# Reading a Protein Surface: A Three-Helix Binder on a DUF2141 Domain

## The strand face and its loops

The surface to be covered is a sheet of strands lined with methionine, alanine and leucine, bordered by glycine-rich loops that carry a few charged residues. It belongs to a DUF2141 domain-containing protein from Aquimonas, and the binder is a small bundle of three helices. Structures and binding outcomes here are all computed by a model; nothing was measured.

Target sequence: MSMSTAFRPRVRIAAVAAALFASSFASAGTLEVEITDIRSTEGQLMVAVHGSTGGWDGKGEPAAAQLHSPTGDTAVLRFEGLAPGSYAVQVMHDQNGNGKLDANFMGMPIEGYGFSNNPEVMRKATFDEARIELVEAGTRIQLRLR

Starting binder sequence: MEEYLRRKRAEALDLYEKAGPKNKDKVGELLSMALDTIREMKENINGDPDVMDDLGYKLNVITDVMYALVRQ

Modelled complex:
């Protein structure tokens, strides 16, 4: 009866160890992102959080990211487990679910997009323009889609 | 530009390969979106640079979400 072989319990021991490591990370903060001016409940919001200019510029992994199916003209997303520090957030609404940007008469996309700190630029914001500060107690920001 | 798009395609395919069974279907949908975005960028390589910049931003956010799902 090999249930007592017990073991493949290396897996269980690893799971226990992982739980203990999760406890060790208790000093992380939560970033709450309120996204407003959502124009449609079609498709998905793609939301990425970066803690560095390199990652923001496509040269590294994000700190966190989520897909969110909007249910109204606002959404609130929570990113837990982030160390306090500087971050920038990018949101893009793929309204068609087809993966393509629709363009208006001037060749500009009509899909919703936005950056933290709501900078007024007609290009991707720089990390510094979009920068917000996450504190240990948690930080909430509002990001308007354009 | 062609080399950048080749690298992004390889990155997205690698992320799909690494995705665990929980998220494989979602990462597969994102891979399809990334490949479509890359194709659109190739079609616009001599087009409006603002459109190309927006497509590049979209491609990067797609791969960012793929990274997050693979890490789960």
């Amino acid at each position: 009866m090999s249930m007592s072989t017990a073991f493949r319990p290396r897996v269980r021991i690893a799971a226990v160890a992982a739980a203990l490591f999760a406890s060790s990370f208790a000093s992380a903060g939560t970033l709450e992102v309120e996204i407003t001016d959502i124009r449609s409940t079609e498709g998905q919001l793609m939301v990425a959080v970066h803690g560095s200019t390199g990652g923001w510029d496509g040269k590294g992994e994000p700190a966190a990211a989520q897909l969110h199916s909007p249910t109204g003209d606002t959404a609130v997303l929570r990113f837990e487990g982030l160390a306090p520090g500087s971050y920038a957030v990018q949101v893009m609404h793929d309204q068609n679910g087809n993966g393509k940007l629709d363009a208006n008469f001037m060749g500009m996309p009509i899909e919703g997009y936005g950056f933290s700190n709501n900078p007024e630029v007609m290009r991707k914001a720089t990390f510094d323009e979009a920068r917000i500060e996450l504190v240990e107690a948690g930080t909430r920001i509002q990001l308007r889609l354009r | 530009m062609e080399e950048y798009l080749r690298r992004k395609r390889a990155e997205a395919l690698d992320l799909y390969e690494k995705a665990g069974p929980k998220n494989k279907d979602k990462v597969g949908e994102l891979l399809s979106m990334a490949l479509d975005t890359i194709r659109e960028m190739k079609e616009n390589i001599n087009g409006d640079p603002d459109v190309m910049d927006d497509l590049g931003y979209k491609l990067n956010v797609i791969t960012d979400v793929m990274y997050a799902l693979v890490r789960q």

Helix 3 of the binder does most of the covering. Its K58, V61, I62 and V65 lie over the target's M46, with M92 close by. D64 meets H50, Y67 rests on E61 and P62, and Y57 sits by K124. Helix 2 adds L30 and M33. Each step below swaps residues in the best design so far, called the reference.

## Helix 3 over the strands

Problem: Evaluate E40->T, K58->R, D64->E and Y67->R on the binder: better binder, worse binder, or equivalent?

Solution: Worse binder, by prediction, so the reference stays. The pose shifts. K58 packs on the target's M46, M92 and G99, but R58 keeps only M92. E64 still hydrogen-bonds to H50 and adds Q90, yet loses D64's packing on A48 and P62. R67 gains a salt bridge with E61 but gives up P62, perhaps because arginine lacks tyrosine's aromatic ring. The four swaps can't be separated.

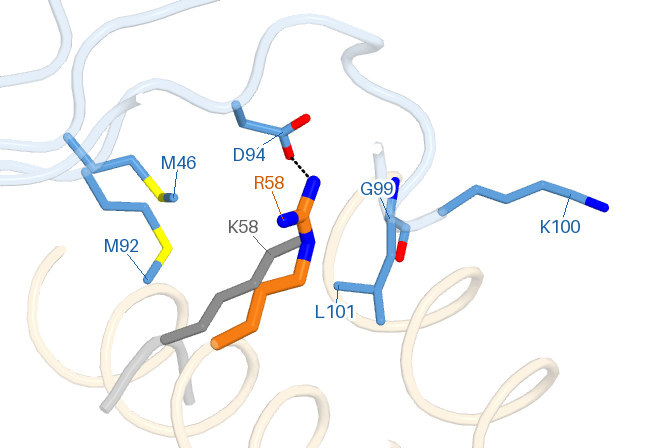
Binder swap K58->R near target residues M46, M92 and G99, with the old side chain gray, the new one orange and the target's residues blue. Dashes in these pictures mark polar contacts in a single prediction; the discussion ignores those that don't recur across predictions.

Problem: Do M33->D, Y57->F, K58->D and A68->M together weaken the interaction between the binder and the target?

Solution: Yes, the model expects weaker binding, and the reference stands. F57 spreads over the target's Q90, M92, L101 and F115, and M68 adds Q66. Against that, D33 replaces a methionine that packed on M46 and now sits near D94, where two negative charges probably repel. D58 loses M46 and G99, while R71 drops its hydrogen bond to the backbone of P62. No single swap can be blamed.

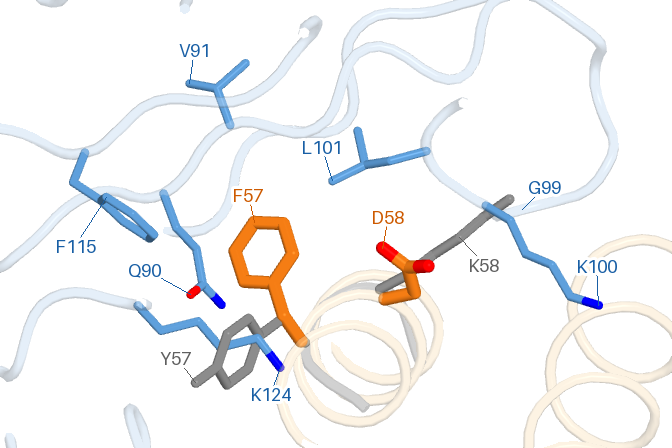
Binder swaps Y57->F and K58->D near target residues Q90, K100, L101 and K124.

Problem: Is the set L55->A, K58->S, D64->M and R71->N a neutral change as far as binding goes?

Solution: No, it's predicted to be strongly detrimental, and the reference is kept. The model finds no pose it trusts, so the new contacts can't be read. What is at stake is clear: L55 on the target's L101, K58 on M46 and M92, D64 on H50, and R71 on the backbone of P62. Three of the replacements are shorter, which may leave gaps, but the set doesn't show which swap matters.

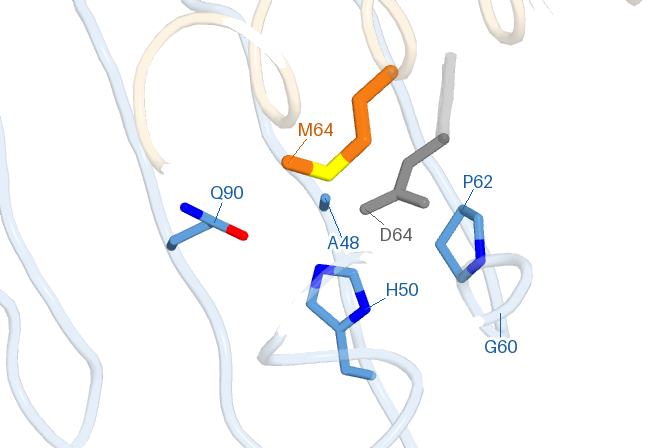
Binder swap D64->M near target residues A48, H50 and P62.

## Helix 2 and the K100 loop

Problem: Is E40->W, made alone on helix 2 of the binder, harmful or helpful?

Solution: Helpful, apparently: predicted binding improves, and W40 enters the reference. E40 only brushed the target's K100 and L101. W40 packs on L101, M106 and G107, and the gain plausibly comes from a large aromatic side chain covering more nonpolar surface. Small losses elsewhere, M33 on D94 and V65 on Q66, don't cancel it.

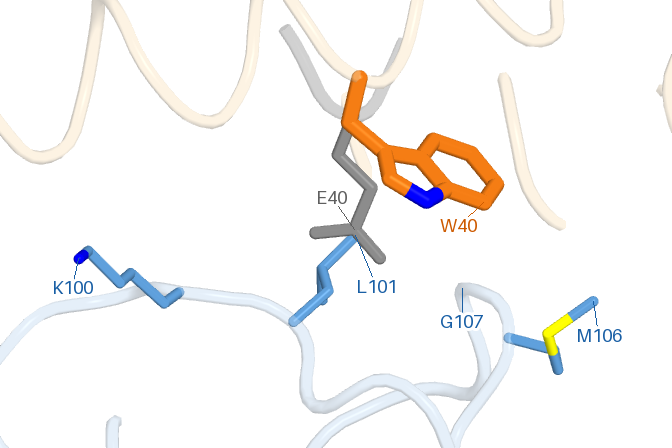
Binder swap E40->W near target residues K100, L101, M106 and G107.

Problem: Do L30->W on helix 2 and R71->Y on helix 3 bring about stronger binding than that of the reference?

Solution: No, predicted binding weakens sharply, and neither swap is carried forward. Again the model offers no reliable pose. L30 makes only light contact with the target's L67, whereas R71 forms a salt bridge with E61 and hydrogen bonds to the backbone of P62 and A63. Tyrosine has no positive charge to offer E61, a likely cost, though the tryptophan could be equally to blame.

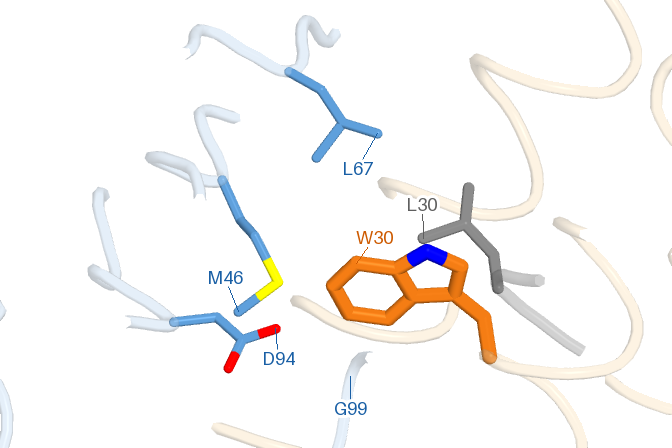
Binder swap L30->W near target residues M46, L67 and D94.

Problem: Suppose someone swapped in K26->R, W40->Q, N60->Q and D64->S. Would that be an upgrade for binding?

Solution: No, a large downgrade in the prediction; the reference is unchanged. R26 still packs on the target's L67, and Q60 even gains G58 and a hydrogen bond to K124. But Q40 loses the packing on M106 and G107, and S64 keeps P62 while losing A48 and H50. Glutamine is smaller and more polar than tryptophan, which may explain part of the drop; the rest stays unassigned.

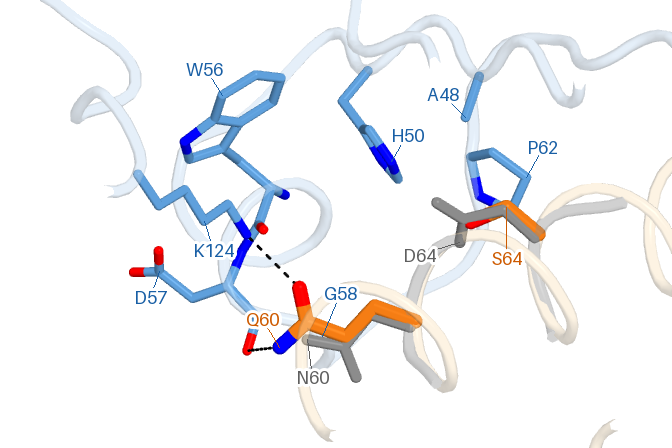
Binder swaps D64->S and N60->Q near target residues H50, G58, P62 and K124.

## The two ends of helix 3

Problem: Evaluate Y67->F, near the end of the binder's helix 3: better binder, worse binder, or equivalent?

Solution: Equivalent, as modelled, so Y67 stays. Both side chains pack on the target's E61 and P62. The swap removes only a hydroxyl, and since the aromatic ring remains, it seems to be the ring that counts here.

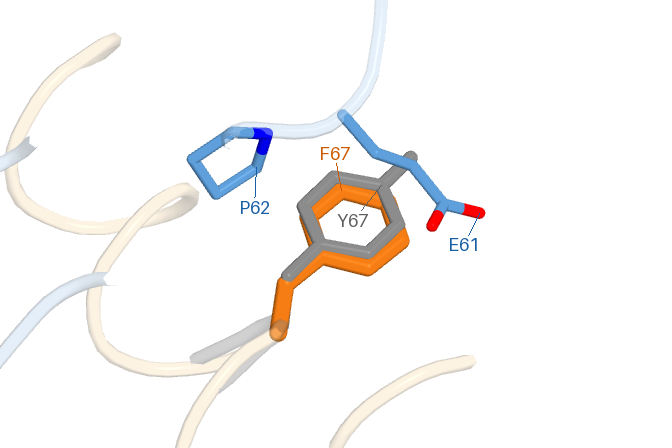
Binder swap Y67->F near target residues E61 and P62.

Problem: Does L55->A, near the start of the binder's helix 3, weaken the interaction between the binder and the target?

Solution: No, predicted binding is essentially unaffected, and L55 remains in the reference. In this pose L55 makes only slight contact with the target's L101, and A55 makes none that lasts. Little was there to lose, which probably explains the tie.

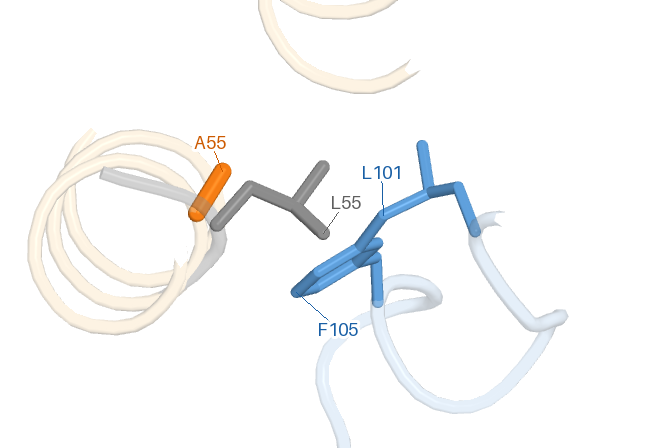
Binder swap L55->A near target residues L101 and F105.

## Methionines, L67 and the glycine loop

Problem: Is the set K26->L, K58->E, I62->L and D64->L a neutral change as far as binding goes?

Solution: No, it's computed to be highly detrimental, and the reference holds. No dependable pose emerges. The original side chains pack on the target's L67 (K26), M92 (K58) and M46 (I62), and D64 hydrogen-bonds to H50. Leucine cannot make that last bond, one plausible cost among four swaps that remain tangled together.

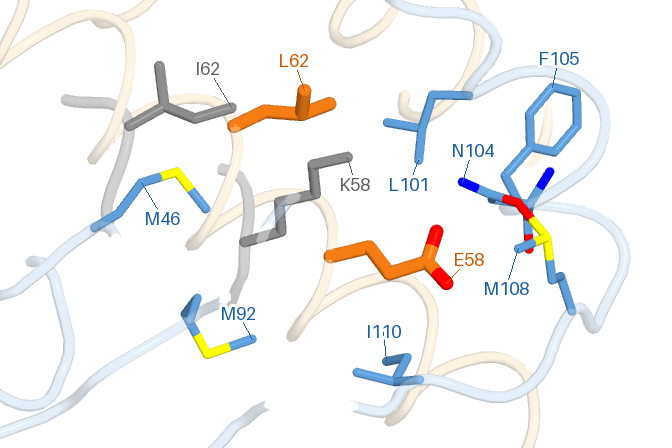
Binder swaps K58->E and I62->L near target residues M46, M92 and L101.

Problem: Are K26->A on helix 2 and N60->D on helix 3 of the binder harmful or helpful?

Solution: Harmful, apparently, with a large predicted loss; both original residues stay. K26 packs on the target's L67, while A26 finds no lasting partner, probably because alanine is too short. N60 lightly touches D57 and G58, and D60 keeps only G58. V61 also loses Q90. The pair doesn't show how the blame divides.

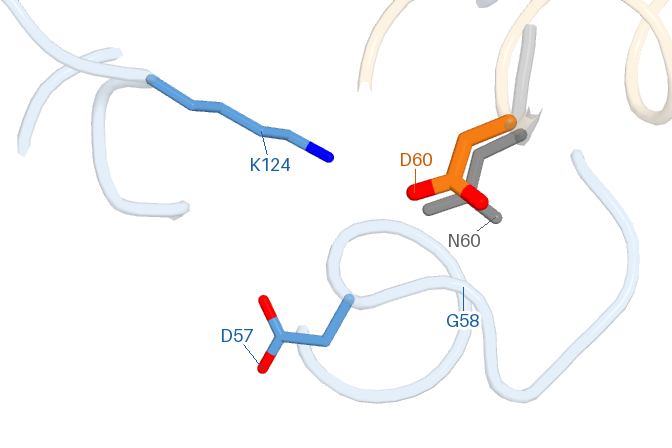
Binder swap N60->D near target residues D57, G58 and K124.

## Helix 3 beside H50 and K124

Problem: Do Y57->E and D64->S bring about stronger binding than that of the reference?

Solution: Yes, stronger binding is predicted, and both swaps join the reference. E57 packs on the target's K124 as Y57 did, now with an opposite charge nearby, which may help. S64 keeps the hydrogen bond to H50 and the packing on P62 but gives up A48. Helix 1 joins in: Y4 packs on K59, and K8 hydrogen-bonds to the backbone of G58. Credit belongs to the pair.

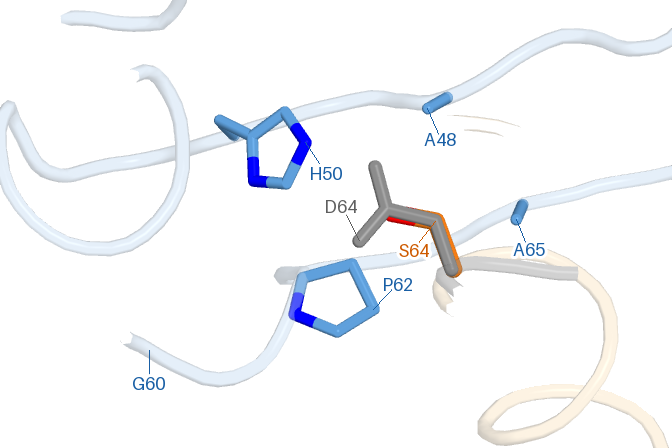
Binder swap D64->S near target residues A48, H50 and P62.

Problem: Suppose someone swapped in D36->E on helix 2 and V61->T on helix 3. Would that be an upgrade for binding?

Solution: No, more of a wash in the model, so D36 and V61 stay. T61 packs on the target's M46 and M92 just as V61 does, probably because the two side chains are similar in size. E36 trades packing on K100 for a faint touch on L101, with no visible penalty.

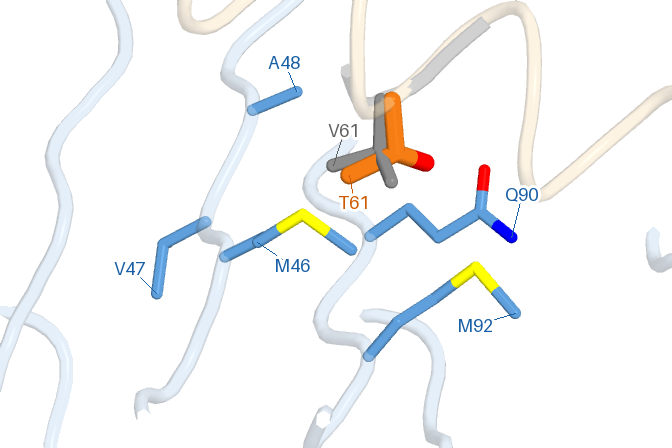
Binder swap V61->T near target residues M46, Q90 and M92.

Problem: Evaluate S64->L, made alone on the binder's helix 3: better binder, worse binder, or equivalent?

Solution: Worse binder, and by a large predicted margin; S64 stays. L64 loses the hydrogen bond to the target's H50 and only grazes H50 and P62. The pose shifts too, costing Y4, K8 and N60 their contacts with K59, G58 and G55. A bulkier side chain that cannot hydrogen-bond seems a poor match for this spot.

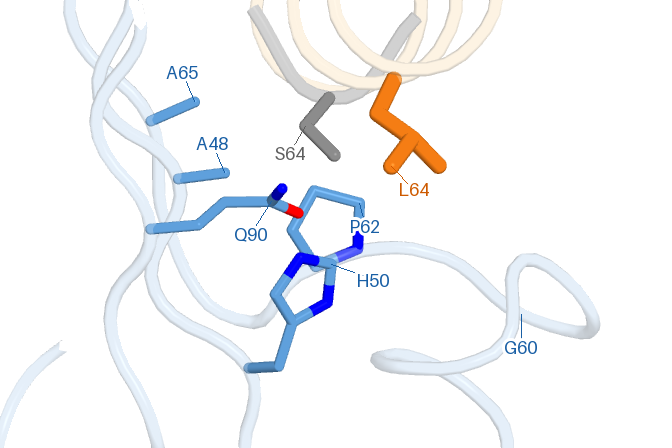
Binder swap S64->L near target residues H50, P62 and Q90.

Problem: Do E57->P and Y67->H weaken the interaction between the binder and the target?

Solution: Yes, weaker binding is predicted, and the reference keeps E57 and Y67. The listed contacts don't explain it well: P57 still packs on the target's K124 and gains a backbone hydrogen bond to Q90, and H67 still covers E61 and P62. Only Y4's packing on K59 disappears. Proline generally fits poorly inside a helix, so strain is one possible cause.

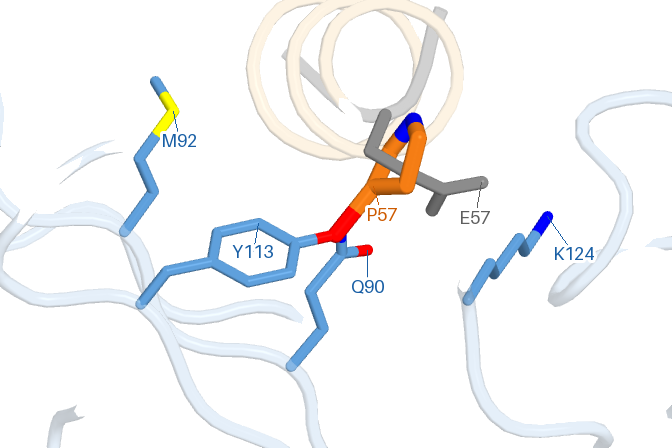
Binder swap E57->P near target residues Q90, M92 and K124.

## Around K100, Q90 and K124

Problem: Is the set W40->E, D53->E, E57->M and K58->Q a neutral change as far as binding goes?

Solution: No, it's beneficial, according to the model, and all four swaps enter the reference. W40 had drifted to light contact with the target's A103 and N104; E40 forms a salt bridge with K100. E53 packs on K124 and hydrogen-bonds to its backbone, where D53 reached nothing. M57 adds F115 and a backbone hydrogen bond to Q90. Q58 loses K58's salt bridge with E111 but packs on K100, M92 and G99. Better charge pairing at K100 may contribute, though the gain belongs to the set.

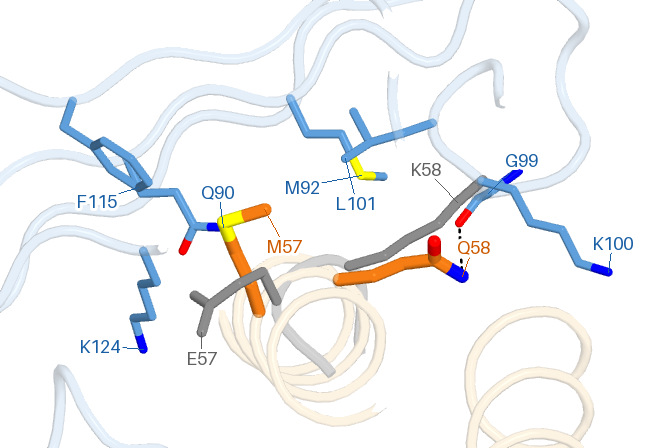
Binder swaps K58->Q and E57->M near target residues Q90, M92, K100, F115 and K124.

## The rim at E61 and P109

Problem: Is R71->K, near the end of the binder's helix 3, harmful or helpful?

Solution: Neither, apparently; predicted binding holds level and R71 stays. K71 keeps the salt bridge with the target's E61 but loses the hydrogen bond to the backbone of P62. The shared positive charge is probably what matters most.

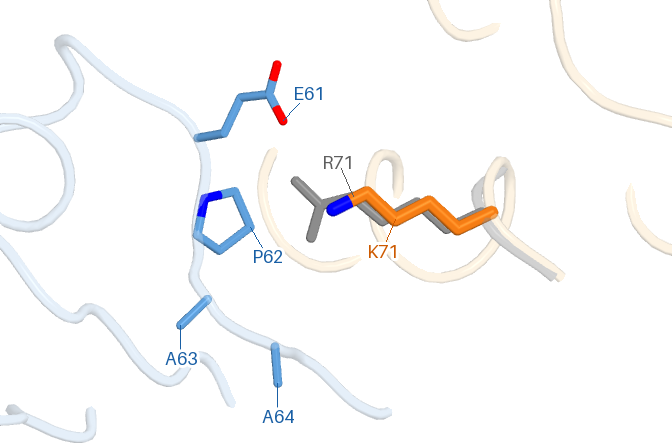
Binder swap R71->K near target residues E61 and P62.

Problem: Does D54->Q, at the start of the binder's helix 3, bring about stronger binding than that of the reference?

Solution: No; predicted binding matches the reference, and D54 stays. Either side chain packs on the target's P109. Proline's side chain carries no charge, so losing the aspartate's charge probably costs little.

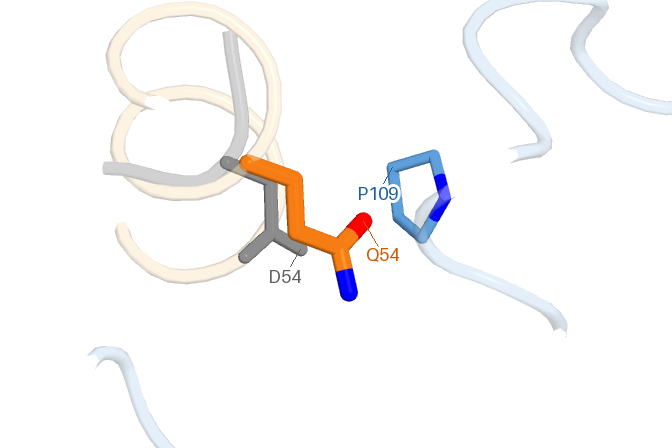
Binder swap D54->Q near target residue P109.

## What this target wants from a binder

The best design is the reference left by the four-swap step at positions 40, 53, 57 and 58. It is predicted to bind far better than the start, from which it differs by D53->E, Y57->M, K58->Q and D64->S.

Final binder sequence: MEEYLRRKRAEALDLYEKAGPKNKDKVGELLSMALDTIREMKENINGDPDVMEDLGMQLNVITSVMYALVRQ

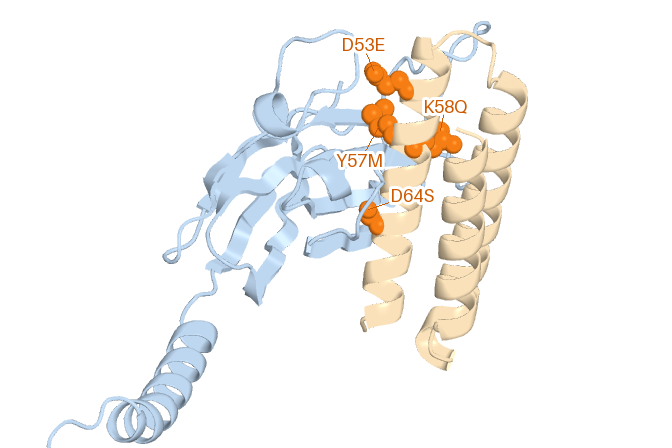
The whole final complex, with the target pale blue, the binder pale orange and the side chains that differ from the start shown as orange spheres.

The predictions favor a nonpolar core on helix 3. V61, I62 and V65 cover the target's M46, and threonine also serves at 61. Beside them, Q58 suits M92 and the G99 loop, though position 58 was never tested alone.

Next to H50, the clearest lesson is to avoid leucine at 64. A small polar serine works in the best design, but it also appeared in a losing set, so its surroundings matter.

At the E61 and P62 rim, keep a positive charge at 71 and an aromatic ring at 67; phenylalanine does as well as tyrosine. Near K100, both a tryptophan and a glutamate at 40 appear in improved designs, the first by packing, the second by charge. Near K124, E53 and M57 look favorable as part of a set, while proline at 57 is best avoided.

K26 appears worth keeping for its reach to L67, though its replacements were always tested in company. Positions 54 and 55 tolerate change, so they are sensible places to adjust other properties.